Mutating a nanobody against a WG repeat protein

The target is a WG repeat-containing protein from an unclassified Leptolyngbya, possibly a single domain of it: MPVTATKDIAIDESGYVRDYGTIMGQIDSSGYVRDAYGSIVGRIDSVGYVRSADDAIIGQLDSSGYIRNSDGSIVAQIDSSGYLRDGSGNRVTSNPVSPNLALFLTFFQ

The starting nanobody, numbered sequentially rather than by an antibody scheme: EVQLVESGGGLVQAGGSLRLSCVASGIIVSNHDLAWYRQPPGNERDWVATIIGVMTYYADSVKGRFTVSRDNAKNTLYLQMNSLEPEDTATYYCWDYNSQIWGQGTLVTVSS

The predicted pose of the binder on its target:
Amino acid sequence: MPVTATKDIAIDESGYVRDYGTIMGQIDSSGYVRDAYGSIVGRIDSVGYVRSADDAIIGQLDSSGYIRNSDGSIVAQIDSSGYLRDGSGNRVTSNPVSPNLALFLTFFQ
Amino acid sequence: EVQLVESGGGLVQAGGSLRLSCVASGIIVSNHDLAWYRQPPGNERDWVATIIGVMTYYADSVKGRFTVSRDNAKNTLYLQMNSLEPEDTATYYCWDYNSQIWGQGTLVTVSS
Repeated sequence: MPVTATKDIAIDESGYVRDYGTIMGQIDSSGYVRDAYGSIVGRIDSVGYVRSADDAIIGQLDSSGYIRNSDGSIVAQIDSSGYLRDGSGNRVTSNPVSPNLALFLTFFQ
Repeated sequence: EVQLVESGGGLVQAGGSLRLSCVASGIIVSNHDLAWYRQPPGNERDWVATIIGVMTYYADSVKGRFTVSRDNAKNTLYLQMNSLEPEDTATYYCWDYNSQIWGQGTLVTVSS
């Protein structure tokens, strides 16, 4: 049976996303998302839209904390305590997450 | 070592105001994504407000009454709380998303 692990993921002030110190990627100040190898894999804008490297919308975070894929179905949520929940409602982070980190974990990991 | 120290809590009558402070050391407040959370008695911590760059975000329950801000010269995060209600009674914590450090908390009690 799979074991659900609480992720200890952080994003530093330069936008690097780390899992126990290992760089998973980066979100820069303009919203461009890079993978662990430095390649641009997408973009997150200031109103919560998420785009692929080809500029297609692949997701959205709404004002109620729901994270939706491109067809509008809910795939994750930032709950009222600030934790990321997956599509089954399970908390997947051990600490509160910022909107950008939540979108990174949902769409780009 | 990163430290966040909250102050300014206390007992206040409903309708009153308080300003909470969170003084940081080991980080530069202007470079970090910061938030206020609160823990009502017997409950889990709830998100209150977040400041990222110049943008501020608020839980629906506090919109229009609370304002998050920072003073970079004092390396301090503030929460101005107006029109306080008994439901605002909680221990208030500052949170640094980037260093993942909580402050120790400051208790706010709003009496009717």

Every structure and outcome here is a computed prediction, not an experimental measurement.

What does Val54Ile/Tyr57Phe do, when neither of these CDR2 residues has a steady contact with the target? It is predicted to be advantageous, and this candidate becomes the current lead. Neither new side chain settles against the target, though binder Asn98 now packs against target Glu13. The contacts do not explain the gain.

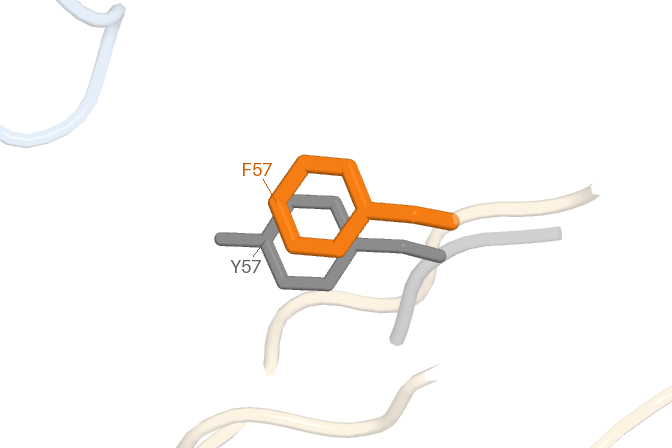
Tyr57Phe, with no target residue near enough to draw; close-ups show old side chains in gray, new ones in orange and target residues in blue. Only one of the repeated predictions is pictured each time, with dashes for its possible hydrogen bonds; the discussion ignores those that don't recur across predictions.

How about His32Tyr/Asp33Phe/Tyr97Ser? Binder His32 and Asp33 graze target Glu13 and Ser98 respectively, while Tyr97 in CDR3 lies against the target's Pro96–Val97–Ser98 loop. The combination is predicted to be severely damaging, and no reliable binding arrangement emerges. Serine probably cannot cover the loop as a ring does, but the two new CDR1 aromatics could also be responsible.

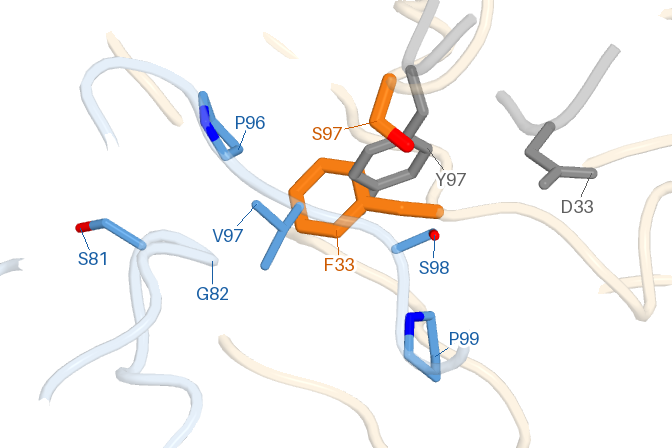
Tyr97Ser and Asp33Phe with target Pro96, Val97, Ser98 and Pro99.

What follows from Asn31Asp/Ile52Ser/Asn98Tyr? Binder Asn31 brushes target Glu13, Ile52 rests on target Pro99, and Asn98 hydrogen-bonds to the backbone of target Ile11 and Asp12. The prediction is heavy damage. Ser52 still meets the proline and Tyr98 packs along target residues 11 to 13, but the backbone bonds vanish, as does one from binder Gln100 to target Ile9. Packing seems a poor substitute for a small amide's hydrogen bonds.

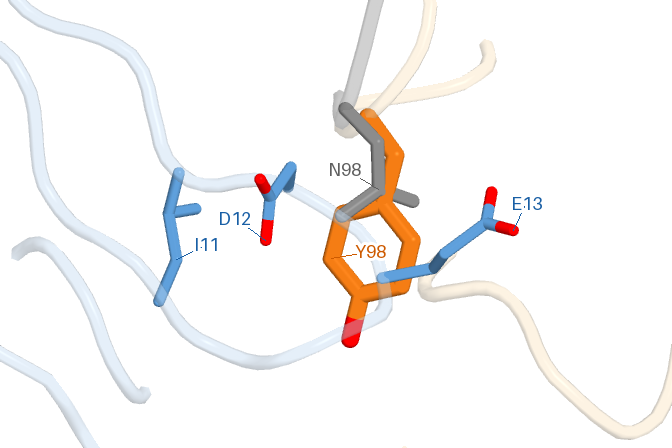
Asn98Tyr with target Ile11, Asp12 and Glu13.

Where does Met55Asn/Tyr97Trp/Gln100Asn take us? Binder Met55 skims target Ser46, Tyr97 covers the Pro96 loop, and Gln100 bonds to the target's Ile9 backbone and Asn95. This is predicted to be very damaging, leaving the nanobody's placement uncertain. Tryptophan may be too bulky for the loop, or the shorter amide at 100 may miss its partners.

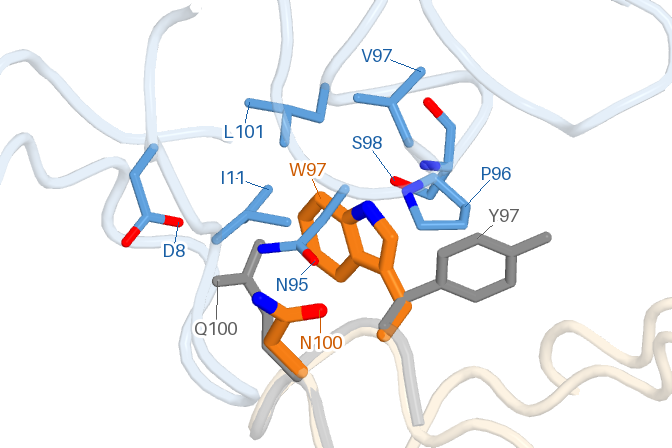
Tyr97Trp and Gln100Asn, overlaid on the current lead's pose, near target Ile11, Asn95 and Pro96.

And Asn31Arg/Asn98Leu, replacing one binder asparagine that grazes target Glu13 and another that bonds to the target backbone? Severe damage is predicted, with no convincing complex. Leucine resembles asparagine in size but its side chain cannot hydrogen-bond, a likely cost, although the arginine's part is unknown.

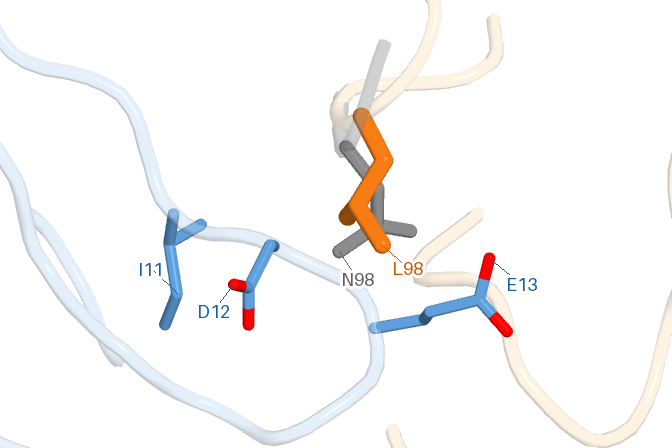
Asn98Leu with target Ile11, Asp12 and Glu13.

What of Asn31Asp/Gly53Gln? Binder Asn31 only just reaches target Glu13, and Gly53 in CDR2 has no steady partner. The pair is predicted to be highly damaging, and the nanobody finds no dependable position. Such sparse contacts offer no explanation.

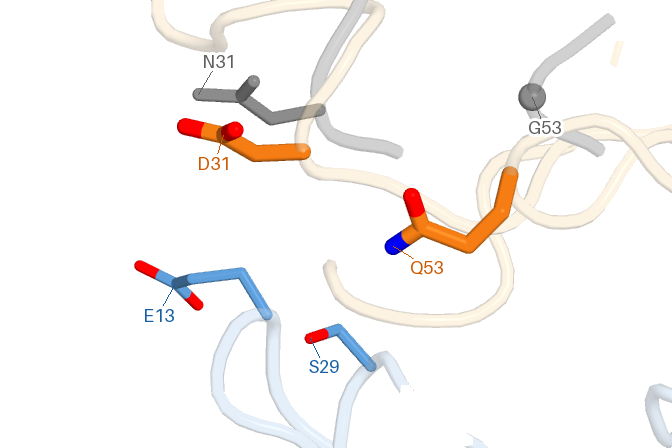
Asn31Asp and Gly53Gln with target Glu13 and Ser29.

How does Trp95Leu/Tyr97Gln/Asn98Arg fare? In CDR3, Trp95 packs against target Asn95 and Pro96, Tyr97 shares that loop, and Asn98 holds the backbone at target Ile11 and Asp12. The mutations are predicted to be severely damaging, and the docking becomes unreliable. Giving up two rings and the bonding amide together probably removes too much.

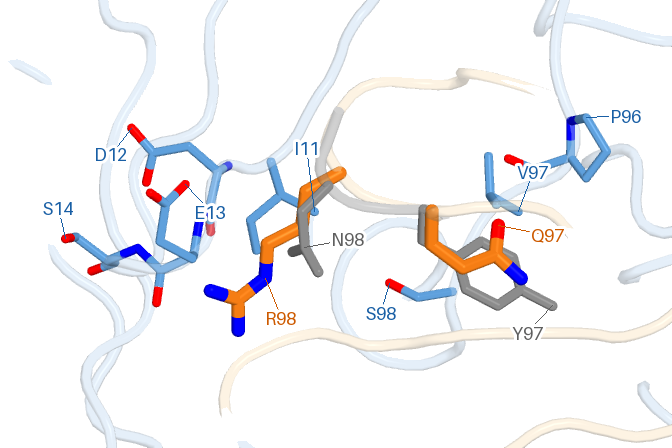
Tyr97Gln and Asn98Arg, overlaid on the current lead's pose, near target Ile11 to Glu13 and Pro96 to Ser98.

What happens with Ile52Asp/Gly53Gln, given that binder Ile52 rests on target Pro99 and Gly53 has no lasting contact? This candidate is predicted to be advantageous and takes over as the current lead. The nanobody shifts: Asp52 hydrogen-bonds to the backbone of target Asn100, Gln53 meets target Ser29, and Ile54 reaches target Gly31 and Ile44. Target Asn100 lies near the start of a helix, where free backbone NH groups often welcome a carboxylate. That may explain the gain, though the two mutations are not tested singly.

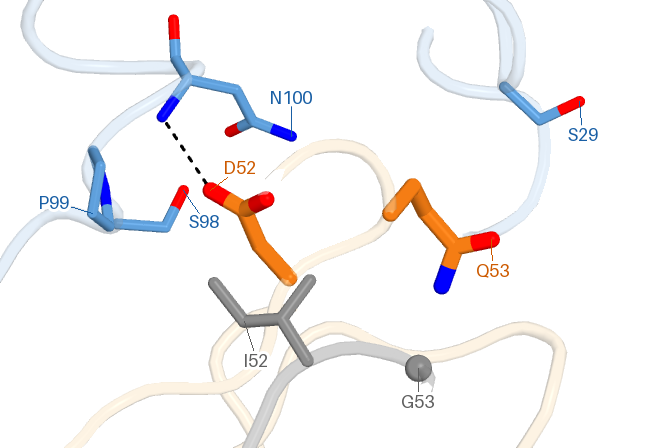
Ile52Asp and Gly53Gln with target Ser29, Pro99 and Asn100.

What would Asp33Tyr/Trp95Lys bring? Binder Asp33 now lightly touches target Ile11, Ser98 and Asn100, and Trp95 leans on target Pro96. The predicted effect is very damaging, with no trustworthy arrangement of the two proteins. Tyrosine may crowd the site, and lysine puts a charge beside a nonpolar ring.

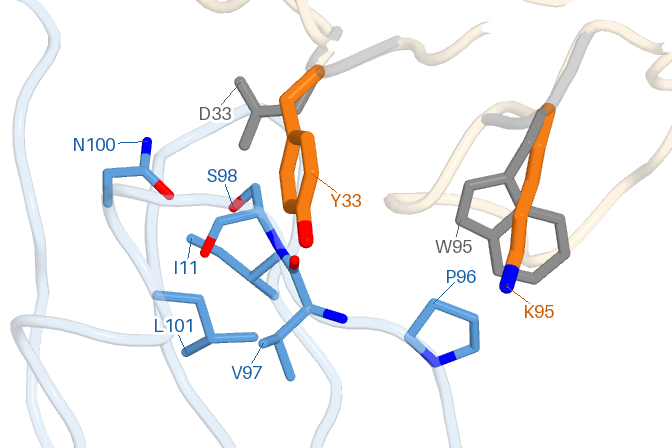
Asp33Tyr and Trp95Lys, overlaid on the current lead's pose, near target Ile11, Pro96 and Asn100.

Suppose the mutations are Phe57Ile/Tyr97Trp? Binder Phe57 by now sits against target Leu61, Asp62, Ser63, Gly65 and Pro99, while Tyr97 remains on the Pro96 loop. They are predicted to be severely damaging, and the complex is left undefined. Branched isoleucine may not span the phenylalanine's broad patch, but tryptophan at 97 is again a suspect.

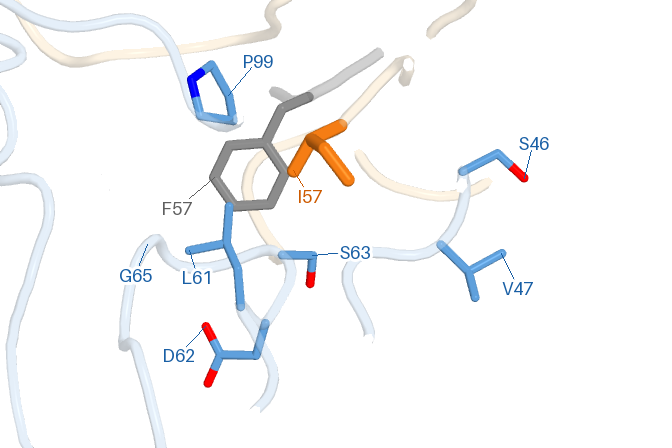
Phe57Ile with target Leu61, Asp62, Ser63, Gly65 and Pro99.

What comes of Asp33Asn/Tyr97Trp/Asn98Trp? These replace the binder's light touch near target Asn100, its ring on the Pro96 loop and its backbone bonds at target Ile11 and Asp12. Heavy damage is the prediction, without a credible binding mode. Two adjacent tryptophans are plausibly more than this surface can accommodate.

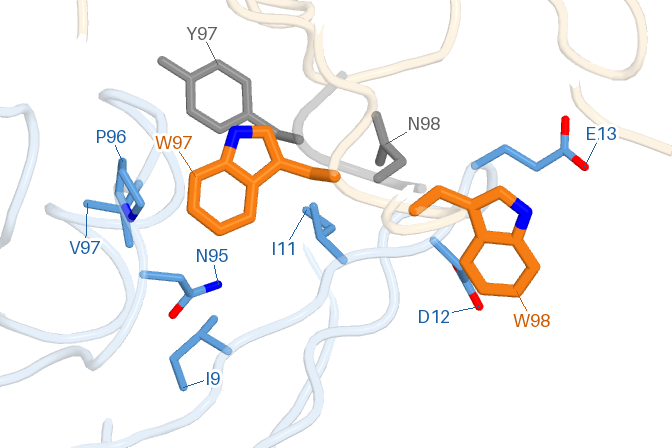
Tyr97Trp and Asn98Trp with target Ile11, Asp12, Pro96 and Val97.

How does the interface respond to Asp52Asn/Tyr97Phe? Binder Asp52 bonds to the backbone of target Asn100, and Tyr97 packs on target residues 96 to 98. Though chemically conservative, the pair is predicted to be highly damaging. Phe97 keeps the same packing, whereas Asn52 loses the bond and scarcely reaches its partner. That points toward the missing carboxylate, without ruling out a role for the tyrosine hydroxyl.

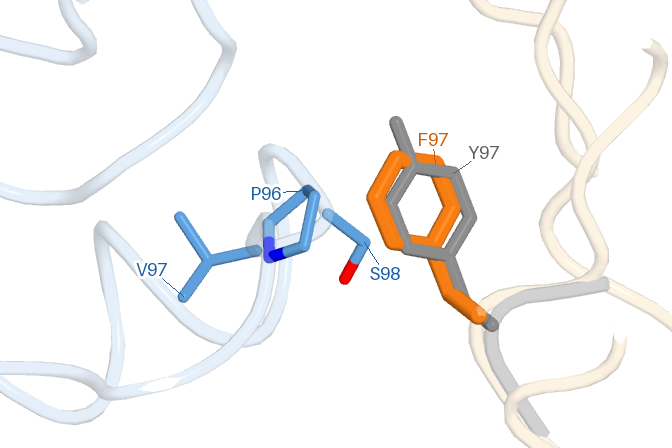
Tyr97Phe with target Pro96, Val97 and Ser98.

What about Asn31Asp/Trp95Met/Ser99Asn? Binder Asn31 brushes target Glu13, Trp95 rests on target Pro96, and Ser99 has no steady partner. The set is predicted to be advantageous, making it the current lead. Asp31 still only brushes Glu13, and neither Met95 nor Asn99 holds a contact. Elsewhere, binder His32 gains packing on target Glu13 and Met55 on target Asn100 and Leu103, while Gln100 loses its hydrogen bonds. The benefit therefore looks indirect, and neither the ring at 95 nor those bonds appear essential.

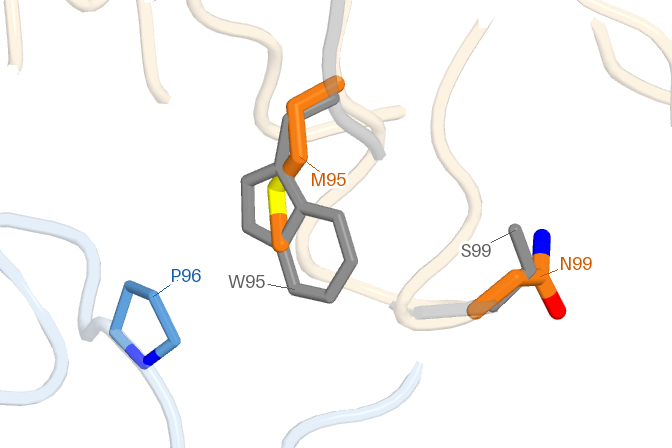
Trp95Met and Ser99Asn with target Pro96.

What is the effect of His32Asn/Asp52Asn/Asn98Ala? Binder His32 packs on target Glu13, Asp52 bonds to the backbone of target Asn100, and Asn98 to that of target Ile11 and Asp12. It is predicted to be severely damaging. Asn32 and Asn52 keep only glancing contacts, and Ala98 touches target Asp12 without bonding. Releasing the target backbone at two separate sites is the likely cost.

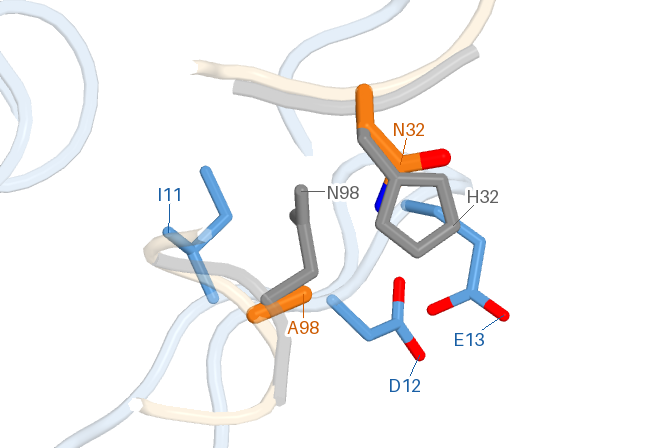
Asn98Ala and His32Asn with target Ile11, Asp12 and Glu13.

And if the change is Asp33Ser/Phe57Pro? Binder Asp33 now hydrogen-bonds to target Asn100, and Phe57 covers the patch around target Leu61. The outcome is predicted to be very damaging. Ser33 merely grazes target Ser98, Pro57 retains only target Pro99, and binder Asp52 trades its backbone bond for a different bond to target Asn100. Proline covers less surface and may also distort CDR2.

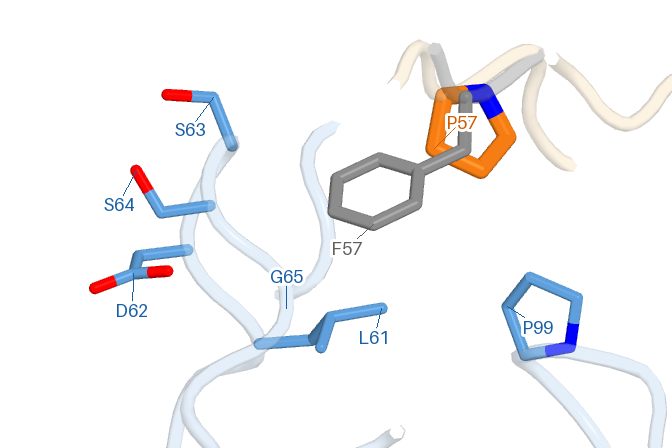
Phe57Pro with target Leu61 to Gly65 and Pro99.

Where does Asp31His/Phe57Asp leave things, with binder Asp31 brushing target Glu13 and Phe57 on the Leu61 patch? It is predicted to be damaging, though less drastically. His31 stays peripheral, Asp57 hardly reaches target Leu61 and Pro99, and binder Met55 leaves target Asn100 and Leu103. A small acid probably suits neither the nonpolar part of this patch nor nearby target Asp62.

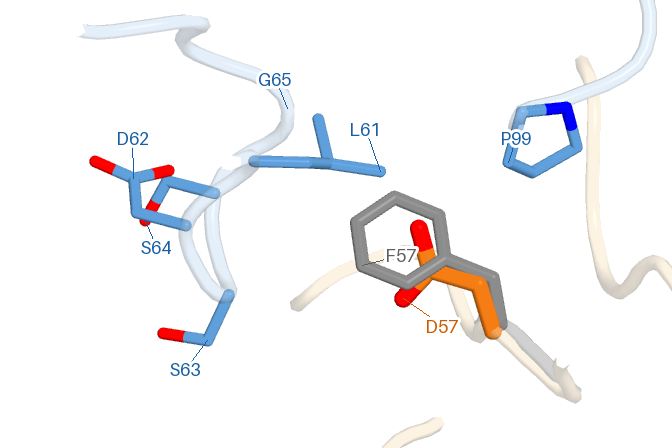
Phe57Asp with target Leu61 to Gly65 and Pro99.

What does Asp31Asn/Asp52Asn/Gln53Asn do? Binder Asp31 skims target Glu13, Asp52 holds the backbone of target Asn100, and Gln53 lightly touches target Ser29 and Asn100. The prediction is that it is damaging. All three asparagines make only faint contacts, and the bonds from binder positions 33 and 52 to target Asn100 disappear. Asn52 has lost that backbone bond every time, which suggests the charge matters.

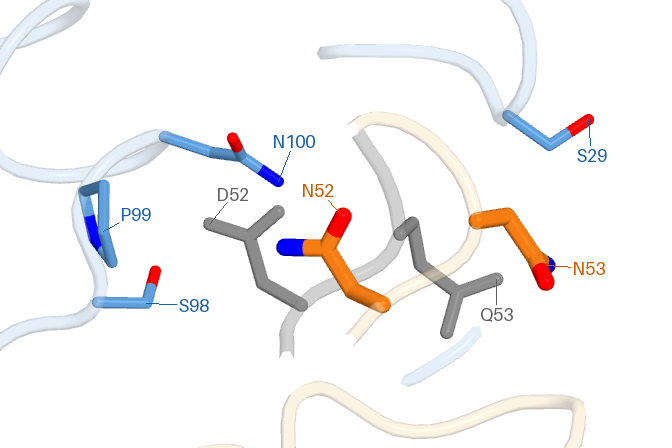
Asp52Asn and Gln53Asn with target Ser29, Pro99 and Asn100.

The best design overall thus carries Val54Ile/Tyr57Phe, Ile52Asp/Gly53Gln and Asn31Asp/Trp95Met/Ser99Asn. It is predicted to be far better than the start, with a confidently modelled interface.

Its sequence is: EVQLVESGGGLVQAGGSLRLSCVASGIIVSDHDLAWYRQPPGNERDWVATIDQIMTFYADSVKGRFTVSRDNAKNTLYLQMNSLEPEDTATYYCMDYNNQIWGQGTLVTVSS

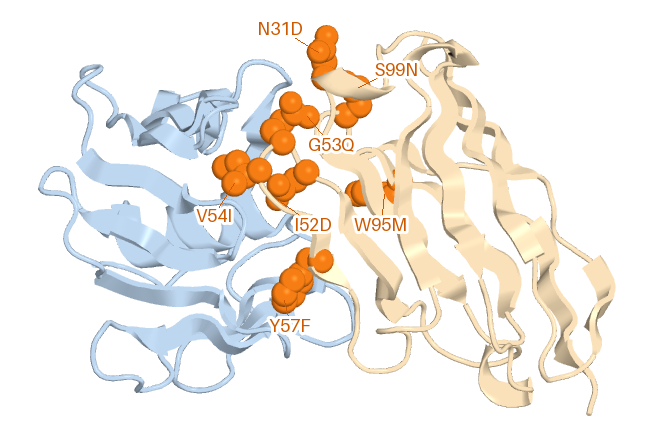
The final complex, with the target pale blue, the binder pale orange and side chains that differ from the start as orange spheres.

So what does this target want from a binder? The predictions favor small polar side chains that hydrogen-bond to it: Asn98 to the backbone of target Ile11 and Asp12, Asp52 to the backbone of target Asn100, and Asp33 to that same asparagine. They favor Tyr97 on the target's Pro96 loop and Phe57 across its Leu61 patch, supported by nonpolar Ile54 near target Ile44 and Met55 near target Pro99 and Leu103. The unchanged framework contributes too, with Tyr37 on target Pro96 and with Trp47, Asp60 and Lys63 bonding to target Ser80, Ser64 and Ser63 respectively.

Because mutations always come in groups, each preference is an inference. With that caution, the predictions argue against replacing binder Asn98 or Asp33, neutralizing Asp52, changing Tyr97 even to another aromatic, or giving up the ring at 57.